A binder at this site faces a mixed chemical problem: a largely helical surface sets nonpolar side chains beside polar and charged ones. Covering the former releases water favorably, while burying the latter costs energy unless they find new partners. The target is a UPF0033 domain-containing protein from Actinomycetota, possibly just one domain of it, and the binder is a nanobody.

Target sequence: MIELDCLGQRCPLPVIALARRIRDVAIGEVVRVLADDPAAANDIPAWCRMKQQEYLGSPEADAFEVRRLS

Starting nanobody: QVQLQESGGGLVQAGGSLRLSCTTSGFTDDFFAMSWFRQAPGEEREFVGEITWFSDTTRYADSVKGRFTISRDNAKNTFYLQMNSLKTEDTAVYYCARLLAYYDDPYDTSGYDPWGQGTQVTVSS

Nothing here is measured; every structure and outcome is a prediction. Numbering runs sequentially along each chain, without an antibody scheme. All substitutions are in the nanobody, and each mutant is compared with the baseline, the best design so far.

Problem: In the binder's CDR2 loop, Thr52 grazes target Pro12 and Asp43, and Trp53 grazes target Met50. In CDR3, Ala101 hardly reaches target Ile16 and Arg20. T52I+W53S+A101L would impair recognition. True?

Solution: Not true; predicted recognition improves, and this becomes the baseline. Ile52 packs against target Pro12 and Leu101 against target Ile16, suggesting better nonpolar coverage, though the substitutions share the credit. The pose also shifts. In CDR1, Asp30 meets target Met50 and Phe31 meets target Ile16 and Ala19, while Phe32 leaves target Val15 and Ile16 and Asp29 loses its salt bridge to target Lys51.

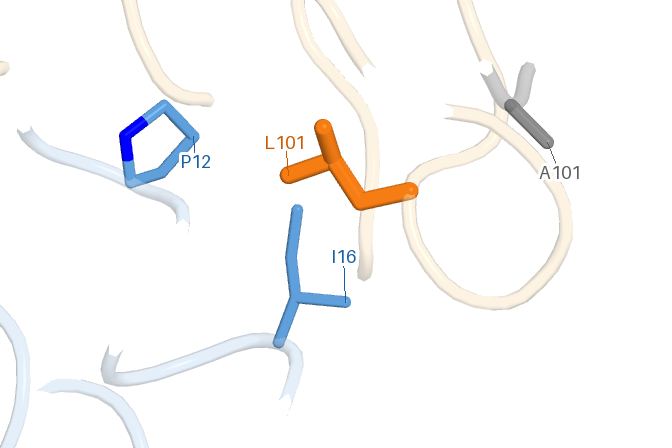
A101L is overlaid on the mutant's pose, with the old side chain gray, the new one orange, and target Pro12 and Ile16 blue. These views use one predicted model apiece and draw its polar contacts as dashes; a bond that most other predictions lack is treated as absent in the text.

Problem: Binder Asp30 rests on target Met50 and forms a salt bridge with target Lys51. What is the predicted effect of D30K on binding?

Solution: Negative, and strongly so. No reliable pose emerges, plausibly because charge repulsion replaces attraction.

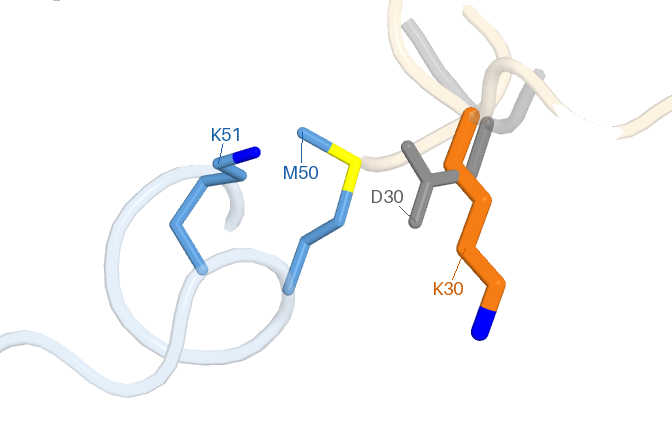
D30K is shown with target Met50 and Lys51.

Problem: Binder Ser55 makes a backbone hydrogen bond with target Asn42, and both touches and hydrogen-bonds to target Asp43. Assume S55M is introduced. Is binding predicted to drop?

Solution: Yes, it is predicted to drop sharply, leaving the pose uncertain. Methionine lacks the hydroxyl and is probably too long for this polar spot.

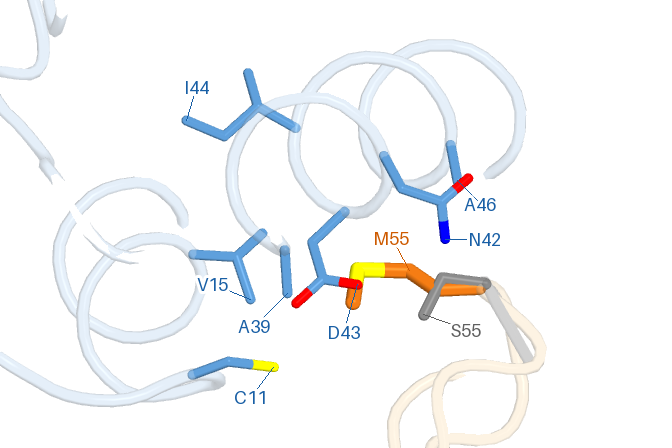
S55M is overlaid on the baseline pose near target Asn42 and Asp43.

Problem: Binder Ser55 bonds to target Asn42 and Asp43, Leu101 covers target Ile16, and Asp105 brushes target Leu13. How would you characterise the impact of S55D+L101V+D105K on the bound state?

Solution: The modelled bound state is greatly destabilised, with no dependable pose. Asp55 might repel target Asp43 and valine might fall short, but their effects cannot be separated.

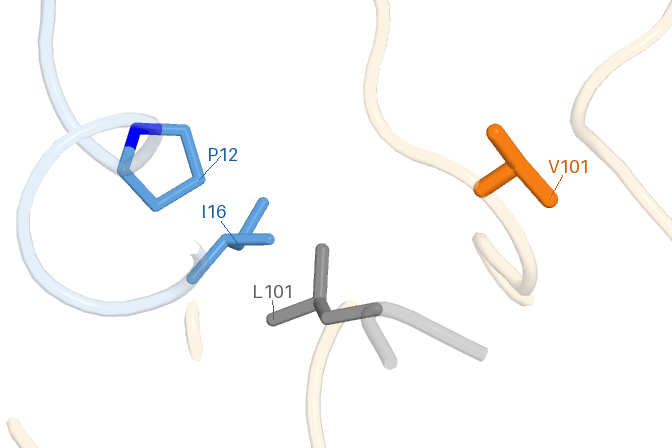
L101V is overlaid on the baseline pose beside target Pro12 and Ile16.

Problem: In CDR2, Thr57 hydrogen-bonds to target Asn42 and Asp43. T57V would impair recognition. True?

Solution: True, predicted recognition is severely impaired, and the binder cannot be placed reliably. Valine nearly matches threonine in shape, which points to the lost hydroxyl.

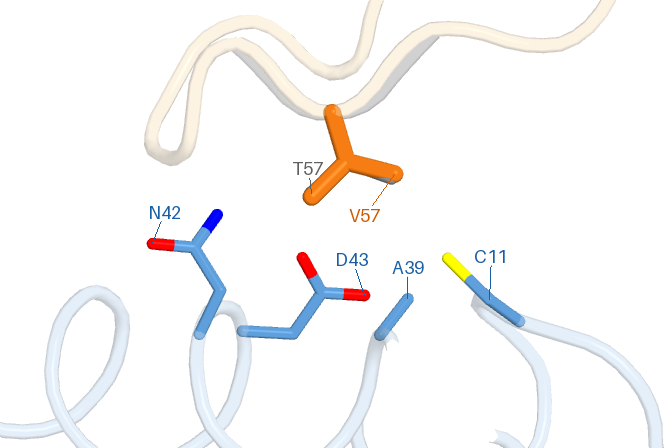
T57V is overlaid on the baseline pose near target Asn42 and Asp43.

Problem: Binder Pro106 lies against target Pro12 and Ile16, while binder Asp56 and Ser110 make no lasting contact. How does D56G+P106I+S110G affect predicted binding?

Solution: Positively, and all three are carried forward. Ile106 packs against target Ile16, and neither glycine engages the target. Ile52 gains packing with target Cys11, Ser55 with target Asn42, and Tyr103 with target Arg20. Asp30 loses it with target Met50, Phe54 with target Asp43, and Tyr102 with target Ala19. Greater backbone freedom may let the loops settle, though no substitution is isolated.

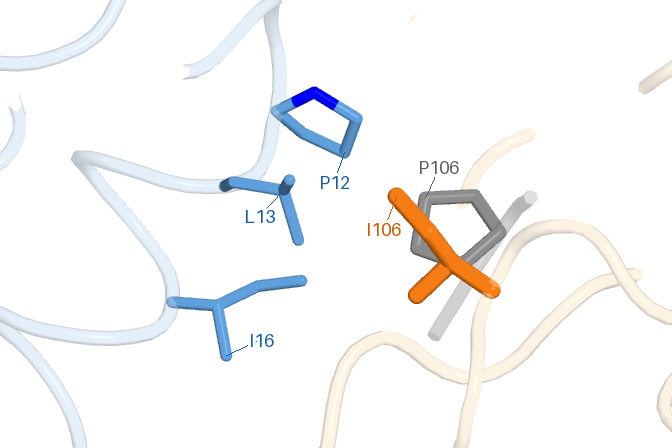
P106I appears with target Pro12, Leu13 and Ile16.

Problem: Binder Ile52 covers target Cys11 and Pro12, and Leu101 covers target Pro12 and Ile16. Thr57 touches target Cys11 and retains its hydrogen bonds. Given I52V+T57Y+L101W, is binding predicted to drop?

Solution: Yes, a steep fall is predicted, without a clear pose. The large rings may crowd the interface, and tyrosine probably cannot put its hydroxyl where threonine does.

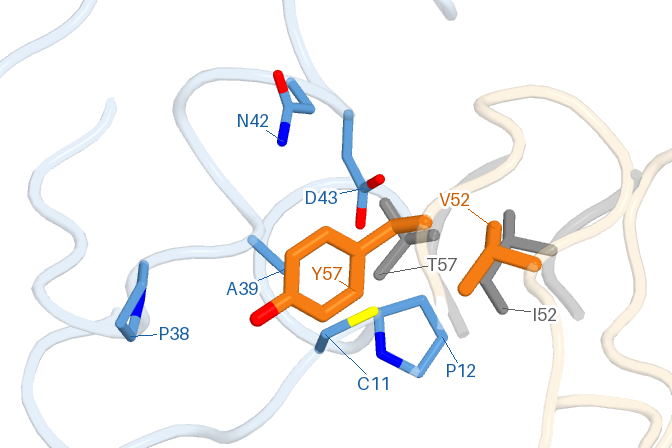
I52V+T57Y appears with target Cys11, Pro12, Asn42 and Asp43.

Problem: Binder Thr57 sits against target Cys11 and bonds to target Asn42 and Asp43. What does T57E do to the bound state?

Solution: It is heavily destabilised in the prediction, and its geometry is unresolved. A longer, negative side chain likely suits neither the space nor the nearby aspartate.

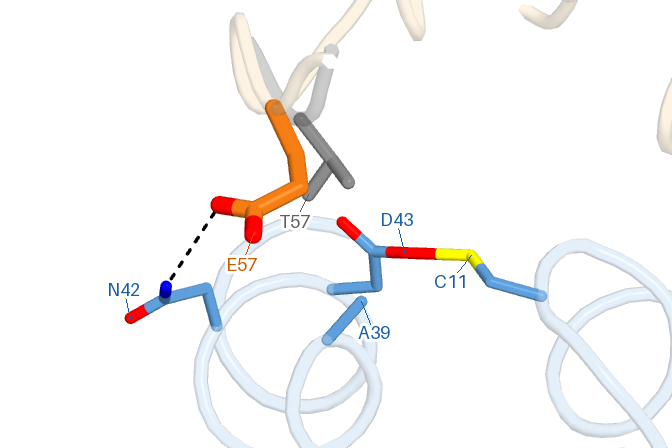
T57E is shown among target Cys11, Ala39, Asn42 and Asp43.

Problem: Binder Asp30 now only skims target Met50. D30N would impair recognition. True?

Solution: True, computed recognition suffers badly, with no trustworthy pose. So light a contact does not explain this. Both asparagine and lysine remove the negative charge, so attraction to target Lys51 may still matter.

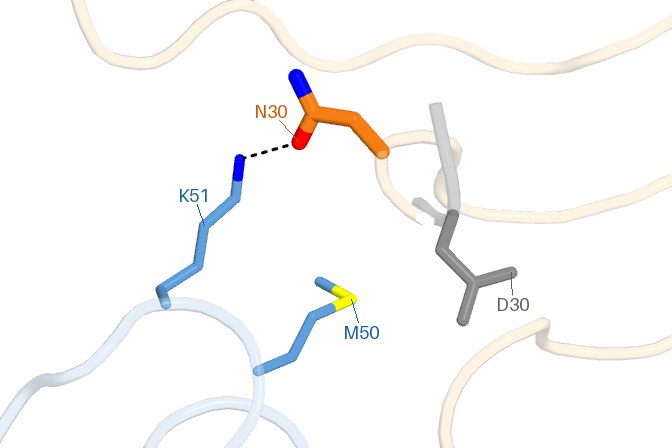
D30N is drawn beside target Met50 and Lys51.

Problem: T57W replaces the binder threonine lying among target Cys11, Asn42 and Asp43. What is the expected effect on binding?

Solution: Negative, by a wide margin. No convincing pose forms, presumably because the bulky indole cannot reproduce threonine's close hydrogen bonds.

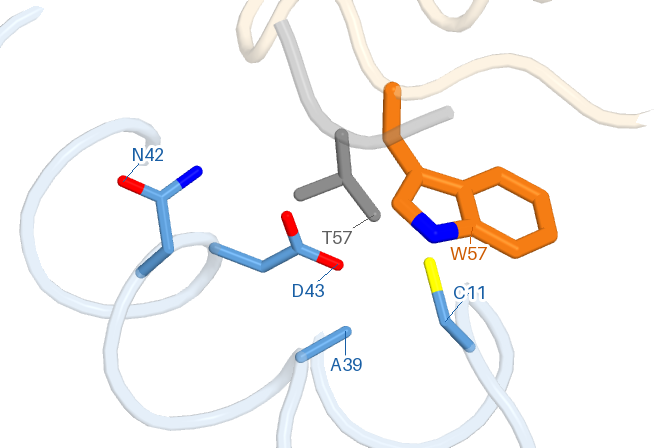
T57W is drawn with target Cys11, Asn42 and Asp43.

Problem: Binder Phe31 nestles against target Ile16, Ala19, Trp47 and Met50. Binder Met34 has no stable contact, and Leu101 covers target Pro12 and Ile16. Assume F31Y+M34L+L101R is introduced. Is binding predicted to drop?

Solution: Yes, the predicted loss is large and the pose indeterminate. Adding a hydroxyl and a charge to nonpolar contacts could be costly, but blame cannot be assigned individually.

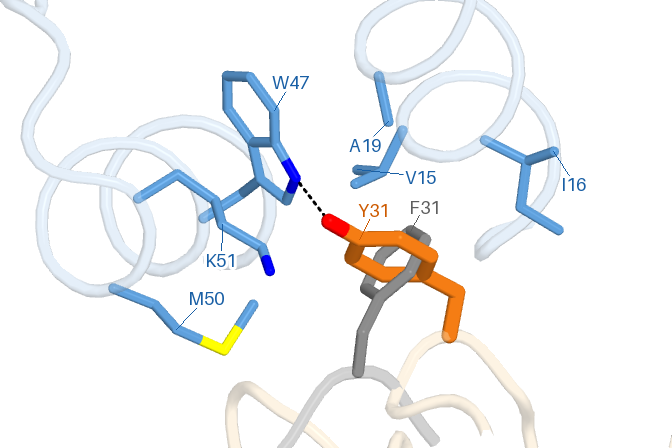
F31Y appears with target Ile16, Ala19, Trp47 and Met50.

Problem: Binder Phe31 occupies that same nonpolar patch, Thr57 bonds to target Asn42 and Asp43, and Tyr102 brushes target Ile16. How would you characterise the bound state after F31W+T57A+Y102F?

Solution: It is predicted to be much less stable, with no settled pose. Losing the Thr57 hydroxyl could suffice, although tryptophan may also fit poorly.

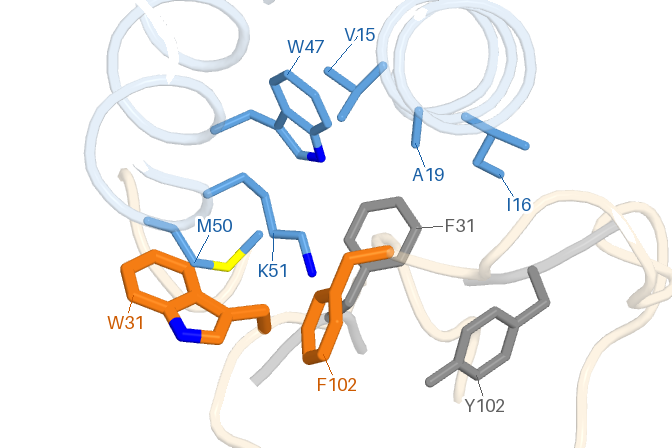
F31W+Y102F appears with target Ile16, Ala19, Trp47 and Met50.

Problem: In CDR2, Phe54 contacts target Val15, Ala46, Trp47 and Met50. F54Y would impair recognition. True?

Solution: True, predicted recognition is far poorer, and no pose is secure. This nonpolar pocket probably lacks room or a partner for the added hydroxyl.

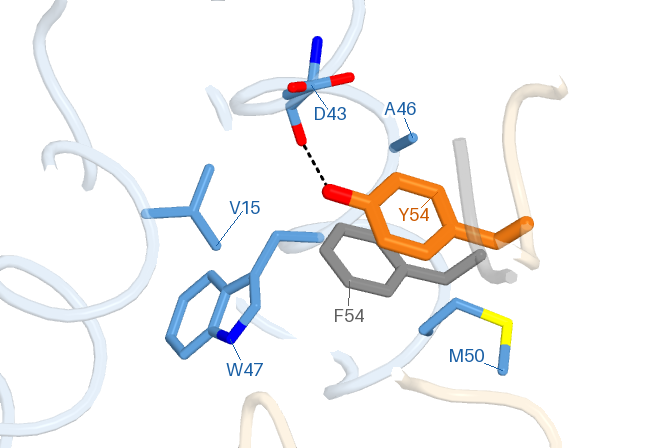
F54Y is shown among target Val15, Ala46, Trp47 and Met50.

Problem: In CDR3, Tyr102 makes only glancing contact with target Ile16. What is the predicted effect of Y102D on binding?

Solution: Positive, so Asp102 joins the baseline. It has no persistent target contact, while Asp30 regains packing with target Met50 and Tyr103 loses packing with target Arg20. These contacts do not readily explain the gain.

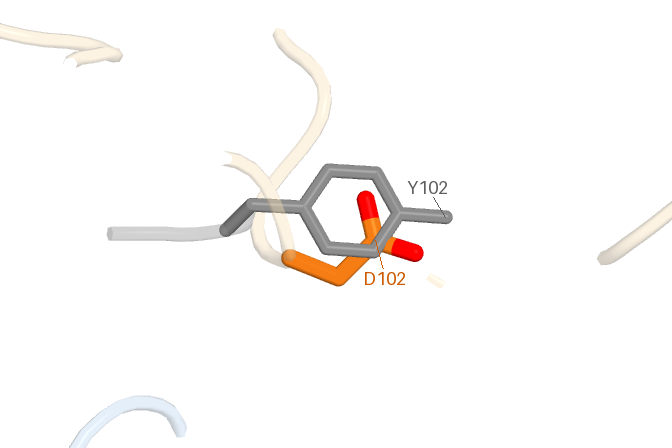
Y102D is shown with no target residue close enough to draw.

Problem: Binder Ile52 rests on target Cys11 and Pro12, Leu101 rests on target Pro12 and Ile16, and Gly110 has no regular partner. With I52R+L101A+G110S, is binding predicted to drop?

Solution: Yes, a major drop is predicted, and the placement is unreliable. Burying arginine and shortening leucine could each spoil nonpolar packing.

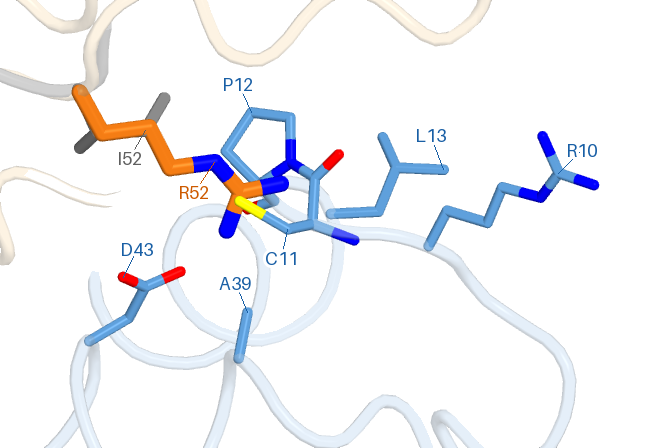
I52R is overlaid on the baseline pose near target Arg10, Cys11, Pro12 and Asp43.

Problem: I52D changes only the binder residue covering target Cys11 and Pro12. What is its impact on the bound state?

Solution: The computed bound state is strongly destabilised and has no well-defined pose. Aspartate likely sacrifices nonpolar contact while bringing like charge toward target Asp43.

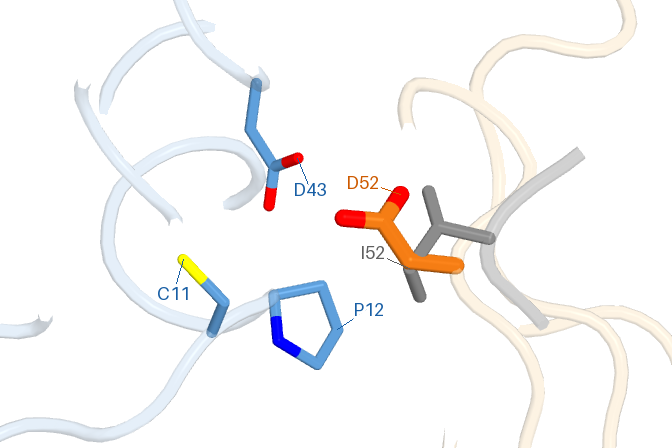
I52D is drawn with target Cys11, Pro12 and Asp43.

Problem: Binder Phe54 fills the pocket by target Trp47, Tyr103 makes a backbone hydrogen bond with target Arg20, and Tyr107 grazes target Pro12. F54Y+Y103F+Y107A would impair recognition. True?

Solution: True, modelled recognition is greatly impaired, with no credible pose. F54Y does this alone, so little can be learned about its companions.

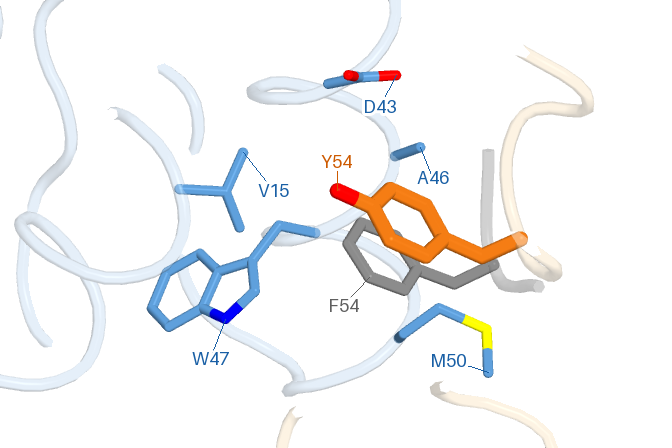
F54Y appears beside target Val15, Asp43, Ala46, Trp47 and Met50.

Problem: Binder Leu101 spans target Pro12 and Ile16. What is the predicted effect of L101A alone on binding?

Solution: Negative, and very much so. The pose shifts, and Ala101 makes a backbone hydrogen bond with target Arg20. Binder Phe32 moves onto target Pro12, Val15 and Ile16, while Phe31 leaves target Ala19 and Trp47 and Asp30 leaves target Met50. This partial return to the starting contacts suggests that leucine holds the newer arrangement in place.

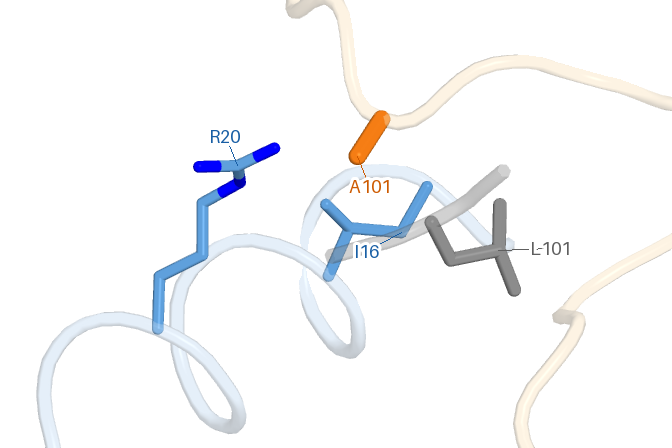
L101A is overlaid on the mutant's pose with target Ile16 and Arg20.

Problem: In CDR3, Thr109 makes no sustained contact with the target. Assume T109E is introduced. Is binding predicted to drop?

Solution: No, it is predicted to rise, and the substitution is kept. Glu109 has no sustained contact either, so the contacts leave the gain unexplained.

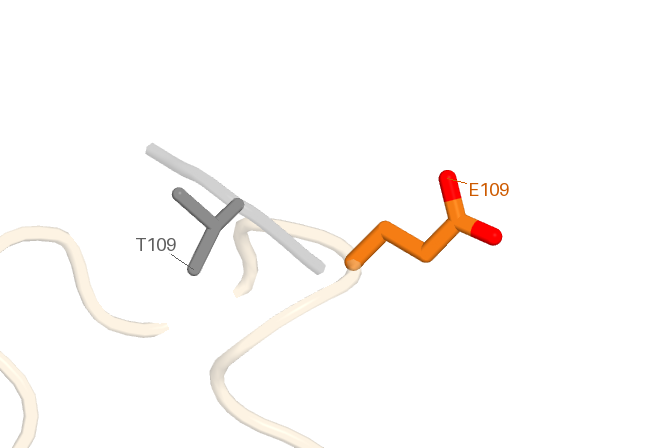
T109E is overlaid on the mutant's pose, with no target residue near enough to draw.

The best design overall carries T52I+W53S+D56G+A101L+Y102D+P106I+T109E+S110G. It fares far better in the predictions than the starting nanobody, and its interface is modelled with confidence.

Final nanobody: QVQLQESGGGLVQAGGSLRLSCTTSGFTDDFFAMSWFRQAPGEEREFVGEIISFSGTTRYADSVKGRFTISRDNAKNTFYLQMNSLKTEDTAVYYCARLLLDYDDIYDEGGYDPWGQGTQVTVSS

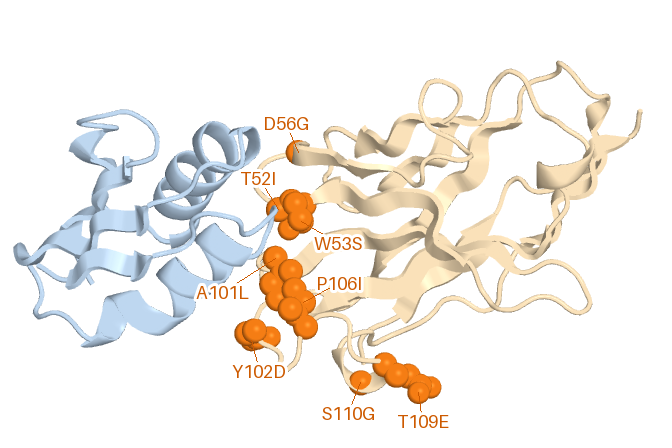
The whole final complex shows the target in pale blue, the binder in pale orange, and side chains that differ from the start as orange spheres.

Against this target, the predictions favor closely fitted nonpolar side chains beside small hydrogen-bonding ones. Binder Phe31 and Phe54 cover the patch around target Trp47 and Met50, while Ile52, Leu101, Ile106 and Tyr107 cover target Cys11, Pro12 and Ile16. Single substitutions support phenylalanine at 54 and sizeable aliphatic side chains at 52 and 101. Target Asn42 and Asp43 are best matched by the compact hydroxyl residues Ser55 and Thr57, and binder Tyr103 and Asp104 add backbone hydrogen bonds with target Arg20.

The predictions also favor keeping Asp30 and placing acidic residues at binder positions 102 and 109, although the latter two have no steady partner. They disfavor an added hydroxyl at 54, charge at 52, truncation at 101, and trading the small hydroxyl residues at 55 and 57 for nonpolar, bulky or acidic ones.